Sequence changes in a nanobody against nucleoid-associated protein A2290_00525

The starting design is a nanobody that sets all three CDR loops against the strands and neighbouring helices of nucleoid-associated protein A2290_00525 from Saganbacteria. Nothing here rests on binding measurements: every structure and outcome is a prediction.

Target sequence: MVFGNLGNMGNMMKQAMEMQKNLKRIKDELKHARYDSEEGGVSVVVNGDMEIQEIKIPTGIDERRLEDTVKKAVNKALKKAKDDAAGKLKNITGGMSIPGLT

Starting nanobody: QVQLVETGGGLVQTGGSLRLSCKASGRTDYINNYGWFRQAPGKERDFVAKIRQVRGITTYADSVKGRFTISRDNASNMVYLLMNNLKPEDTAVYYCAAAIGYYDDDPAADNYGYWGQGTQVTVSS

Numbering runs sequentially along each chain, and residues belong to the nanobody unless marked as the target's. In CDR1, Tyr30 hydrogen-bonds to target Lys79 and Asp83, and Asn32 to the backbone of target Asp36. In CDR2, Arg52 and Arg55 form salt bridges with target Asp36 and Glu54 respectively. In CDR3, Tyr102 pairs backbone to backbone with target Arg34, with Ile100 and Tyr103 making side-chain contacts nearby. Each mutant is compared with the parent sequence, meaning the best design so far.

The first mutant, Gly101→Glu with Tyr103→Gln, ranks worse. Gly101 lies just within reach of target Arg34 and Tyr35, and Tyr103 rests on target His32 and Ala33. The mutant cannot be placed reliably, so crowding by glutamate and loss of the ring are only possible explanations.

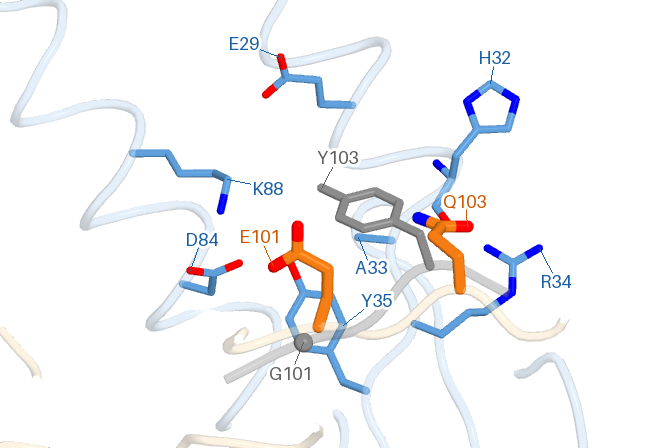
Gly101→Glu and Tyr103→Gln near target His32, Ala33, Arg34 and Tyr35, with old side chains gray, new ones orange and target residues blue. Only one of the repeated predictions is pictured each time, with dashes for its possible hydrogen bonds; the description keeps to bonds found in a majority of the models.

Pairing Ile100→Thr with Gly101→Glu is predicted to bind worse. Ile100 normally lies against target Tyr35 and Asp84, and threonine offers less nonpolar surface, but there is no trustworthy model of the new contacts. Glu101 is a suspect common to both discarded mutants, though it is never tested alone.

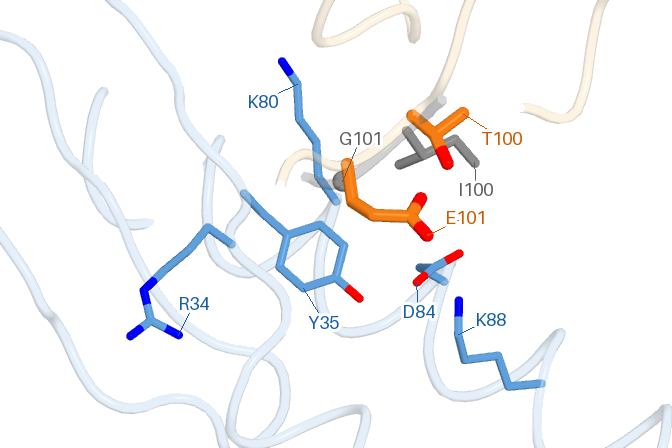
Ile100→Thr and Gly101→Glu beside target Arg34, Tyr35 and Asp84.

Tyr30→Asn leaves the ranking about level. Hydrogen bonds to target Lys79 and Asp83 give way to glancing contact with that helix, while Asn32 gains a bond to target Asp36 and Tyr102 loses one. The tyrosine appears dispensable, but stays in the parent sequence.

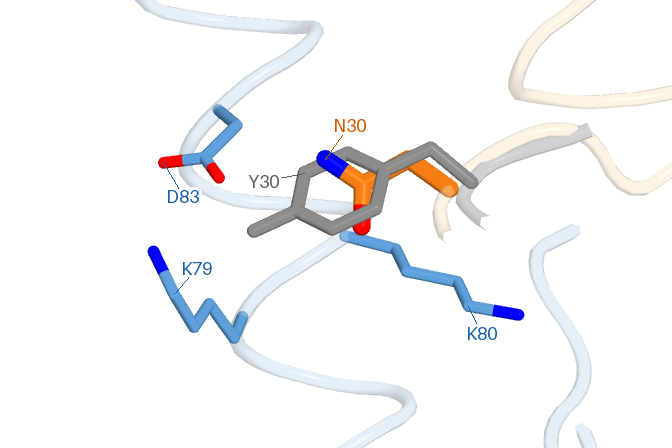
Tyr30→Asn facing target Lys79, Lys80 and Asp83.

Together, Asn32→Ser and Arg55→Ser are predicted to stabilize the complex. Asn32 leans on target Tyr35 and Asp36, whereas the smaller serine hydrogen-bonds to target Asp36 and Lys80, linking a strand to a helix. Ser55 gives up the salt bridge to target Glu54 but also escapes the positive charge of target Lys56. Tyr102 loses its bond to target Asp36. Both changes are carried forward.

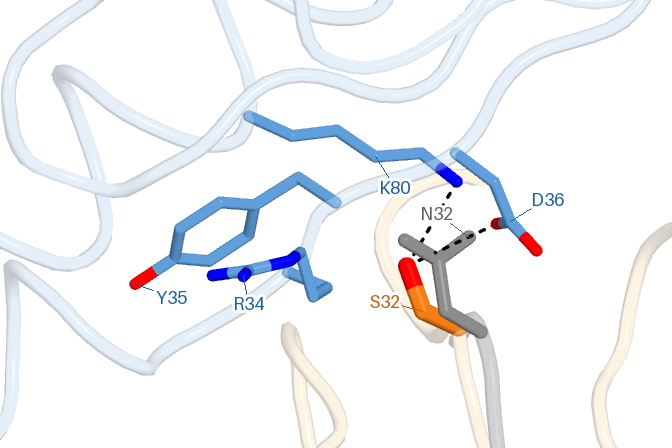
Asn32→Ser among target Tyr35, Asp36 and Lys80.

Reversing one of them, Ser55→Arg, makes no appreciable difference to the ranking, so Ser55 stays. The salt bridge to target Glu54 returns along with the closeness to target Lys56, and attraction and repulsion may roughly cancel. This mutant differs from the start only by Ser32, which points to that serine as the source of the preceding gain.

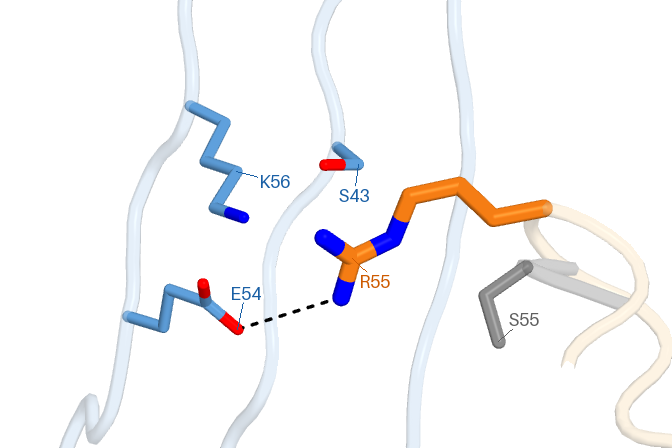
Ser55→Arg near target Ser43, Glu54 and Lys56.

With Ile100→Asp and Tyr103→Arg, predicted binding is far worse, and both are dropped. No dependable pose emerges. Two residues that supply packing surface become charged, and an aspartate at 100 could be repelled by target Asp84, although the two effects cannot be separated.

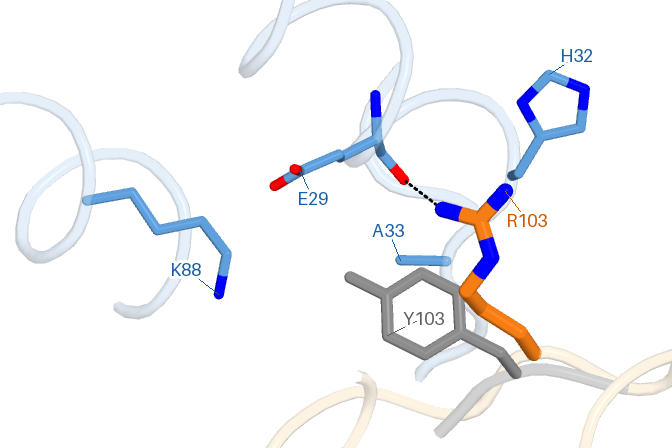
Tyr103→Arg with target Glu29, His32, Ala33 and Lys88.

Gly101→Pro ranks better and joins the parent sequence. Where glycine only grazes the target, the proline ring sits against target Tyr35, and the backbone of Asp29 gains a hydrogen bond to target Lys80. Proline suits aromatic neighbours, and its restricted backbone may also hold CDR3 in a useful shape.

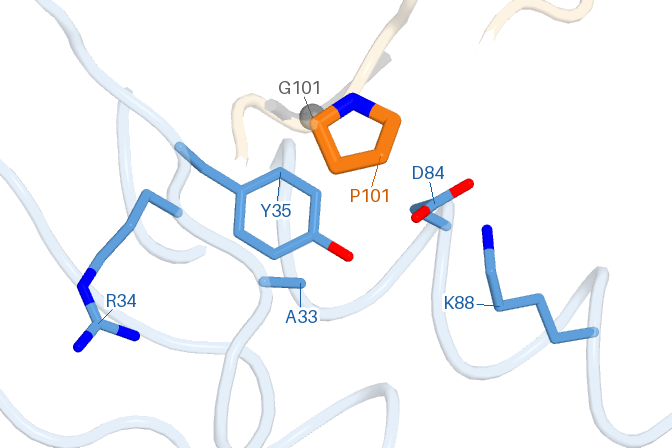
Gly101→Pro next to target Ala33, Arg34 and Tyr35.

Ile31→Leu plus Tyr103→Leu is predicted to destabilize the complex severely. In the parent sequence, Tyr103 now hydrogen-bonds to target Glu29 and covers target Glu29, His32 and Ala33; leucine reaches only the alanine. Leu31 gains a backbone bond to target Lys80, but Tyr30 and Ser32 lose bonds to target Asp83 and Asp36. The missing ring and hydroxyl are a plausible cause, and neither change is kept.

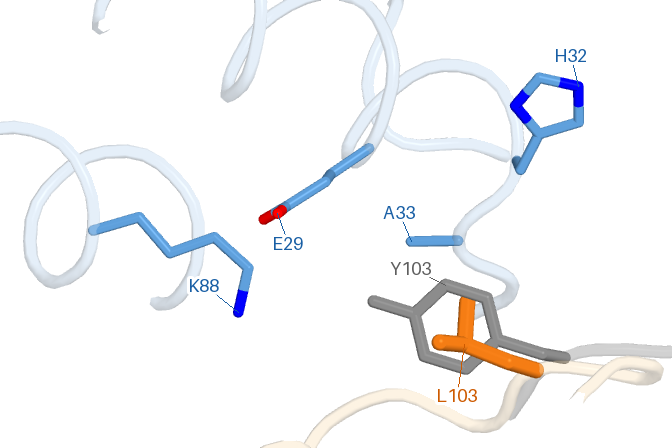
Tyr103→Leu opposite target Glu29, His32 and Ala33.

The mutant carrying Val54→Ile and Ser55→Arg is predicted to bind better and becomes the parent sequence. Isoleucine keeps valine's contacts with target Asp36 and Ser37 and extends along the strand to target Glu38. Arginine replaces a serine that has no stable partner, restoring the salt bridge to target Glu54 beside target Lys56. Arg55 was neutral earlier, but in a different background, so the gain belongs to the pair.

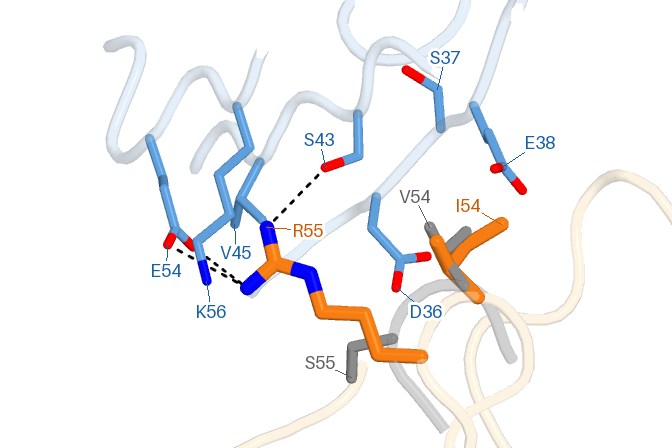
Val54→Ile and Ser55→Arg with target Asp36, Ser37, Glu38, Glu54 and Lys56.

The reversion Pro101→Gly ranks far worse. Firm contact with target Tyr35 fades to a light touch, and both Asp29 and Tyr30 lose their hold on target Lys80. This single change confirms the value of proline, which stays, and suggests that it helps seat CDR1 as well.

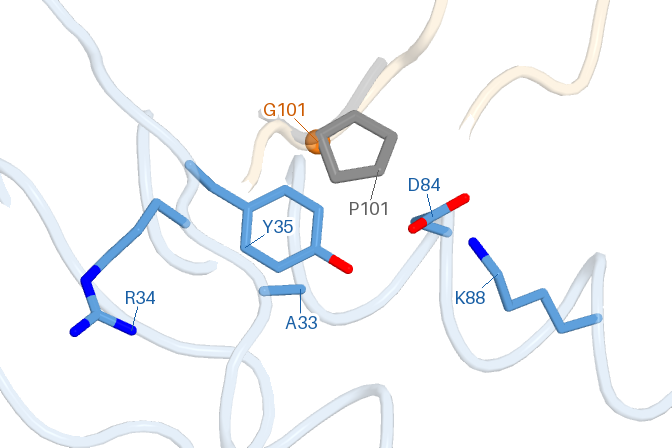
Pro101→Gly beside target Arg34, Tyr35 and Asp84.

Combining Asn33→Ile with Gln53→Arg is predicted to stabilize the complex, and both changes are adopted. The contacts explain little. Position 33 has no lasting target contact before or after, and Arg53 replaces an unengaged glutamine with a positive charge near target Lys80. Ser32 does gain a bond to the backbone of target Asp36, so an indirect effect on loop shape is possible.

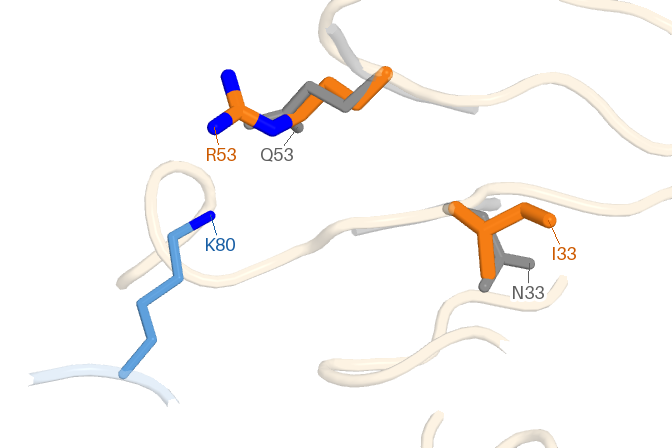
Asn33→Ile and Gln53→Arg with target Lys80.

Ser32→Ala with Arg52→Glu is predicted to bind far worse and is set aside. Ala32 loses the hydrogen bond to the backbone of target Asp36, and Glu52 loses the salt bridge to its side chain. Arg55 also lets go of target Glu54 and Lys56, and Ile100 of target Asp84. The grip around target Asp36 probably supports much of the interface, though each change's share is unknown.

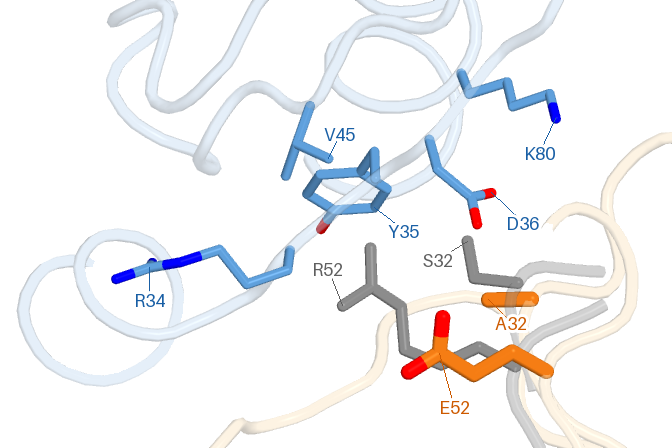
Ser32→Ala and Arg52→Glu around target Tyr35, Asp36 and Lys80.

For Arg53→Lys with Ile54→Val, the ranking is essentially unchanged, and the parent sequence stands. Lys53 avoids the close approach to target Lys80, while Val54 no longer reaches target Glu38. Either both effects are small or they offset each other.

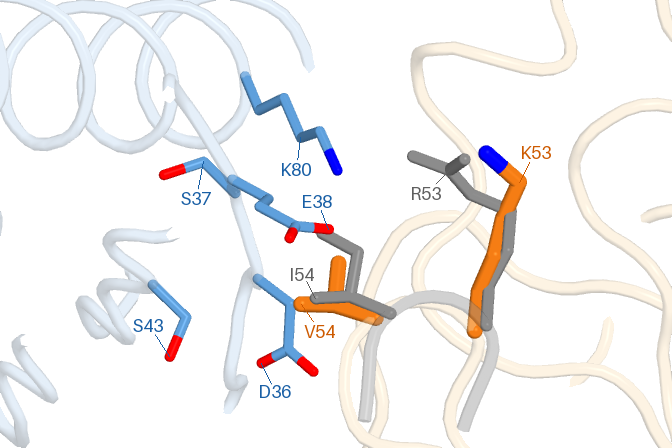
Arg53→Lys and Ile54→Val near target Asp36, Ser37, Glu38 and Lys80.

Ile100→Trp and Tyr103→Asn together rank worse and are not retained. Tryptophan keeps the contacts with target Tyr35 and Asp84 and adds target Asp83, while Pro101 also reaches target Asp84. The short Asn103, however, loses target Glu29 and Ala33 and merely brushes target His32. That loss may outweigh the added packing, or tryptophan may itself fit poorly.

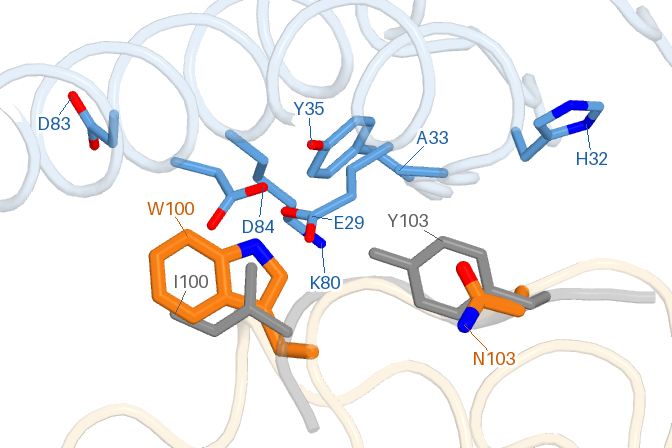
Ile100→Trp and Tyr103→Asn with target Glu29, His32, Tyr35, Asp83 and Asp84.

Introducing Ser32→His and Arg55→Tyr is predicted to destabilize the complex greatly, so the parent sequence is unchanged. Histidine retains the bond to the backbone of target Asp36 while pressing against target Tyr35, Asp36 and Lys80. Tyr55 trades the salt bridge to target Glu54 for contact with target Asp36, Ser43 and Val45 and a bond to the backbone of target Val44. Ile100 comes away from target Tyr35, perhaps because the bulkier histidine crowds that region.

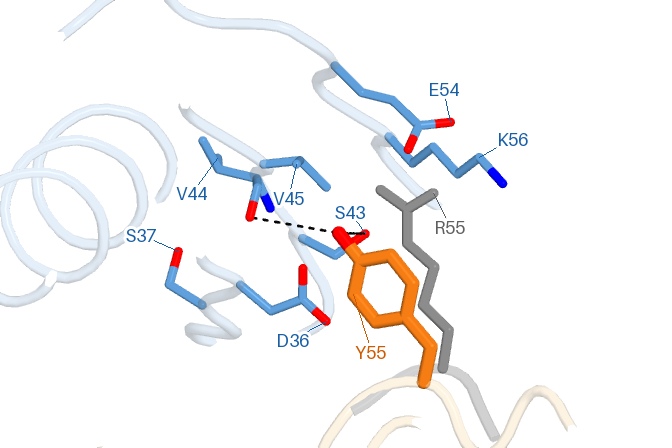
Arg55→Tyr over target Asp36, Ser43, Val44, Val45 and Glu54.

Arg55→Glu with Tyr102→Trp is predicted to bind about as well as the parent sequence and is not adopted. Reversing the charge at 55 swaps partners: target Lys56 now supplies the salt bridge and target Glu54 the like charge. Trp102 preserves the backbone pairing with target Arg34 and spreads onto target Tyr35 and Val45. In CDR1, a bond to target Lys80 passes from Asp29 to Ser32.

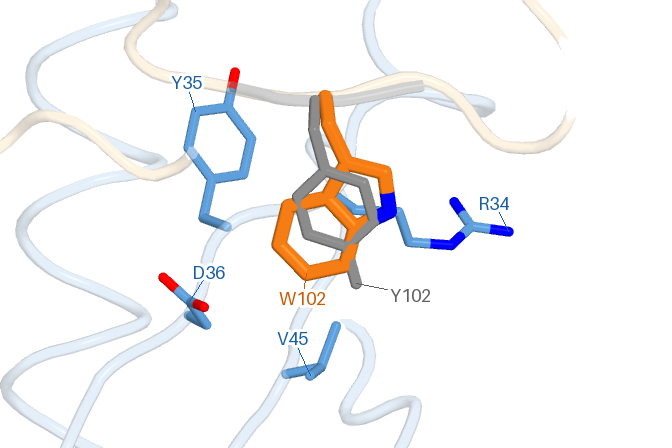
Tyr102→Trp against target Arg34, Tyr35, Asp36 and Val45.

Arg53→Trp and Arg55→Tyr rank about even with the parent sequence, which stays. Trp53 finds no consistent partner, and Tyr55 lies across target Asp36, Ser43, Val45 and Lys56, possibly making up for the lost salt bridge. Since tyrosine is tolerated here, His32 becomes the likelier cause of the earlier large drop.

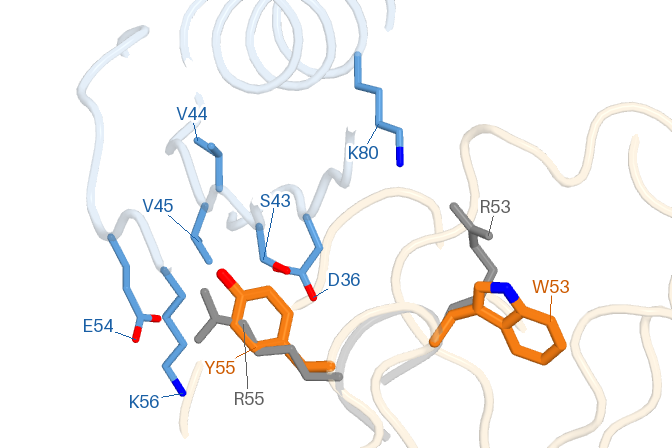
Arg53→Trp and Arg55→Tyr with target Asp36, Ser43, Val45, Lys56 and Lys80.

The best design overall carries Asn32→Ser, Asn33→Ile, Gln53→Arg, Val54→Ile and Gly101→Pro, with position 55 back at its original arginine. It ranks far better than the start, and its interface is predicted with confidence.

Final nanobody: QVQLVETGGGLVQTGGSLRLSCKASGRTDYISIYGWFRQAPGKERDFVAKIRRIRGITTYADSVKGRFTISRDNASNMVYLLMNNLKPEDTAVYYCAAAIPYYDDDPAADNYGYWGQGTQVTVSS

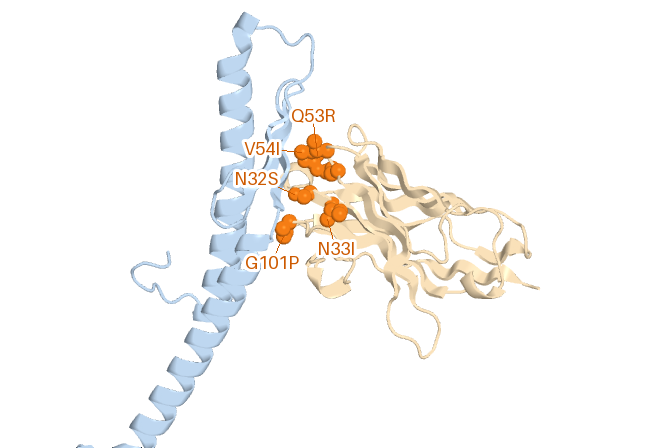
The whole final complex, with the target pale blue, the nanobody pale orange and side chains that differ from the start as orange spheres.

The predictions favor a binder centred on the target strand from Arg34 to Glu38. The clearest preferences are proline at 101, against target Tyr35, and a small hydrogen-bonding serine at 32, beside target Asp36. Paired changes also support keeping a positive Arg52 for target Asp36, a nonpolar Ile100 on target Tyr35, and Tyr103, whose ring and hydroxyl meet target Glu29, His32 and Ala33.

There appears to be more freedom elsewhere: tyrosine or tryptophan at 102, isoleucine or valine at 54, and varied side chains at 30, 53 and 55. Ile33 accompanies a gain without steadily touching the target. The predictions argue against glycine at 101 and, less directly, against glutamate at 52 or 101, alanine or histidine at 32, polar or acidic residues at 100, and every tested replacement of Tyr103.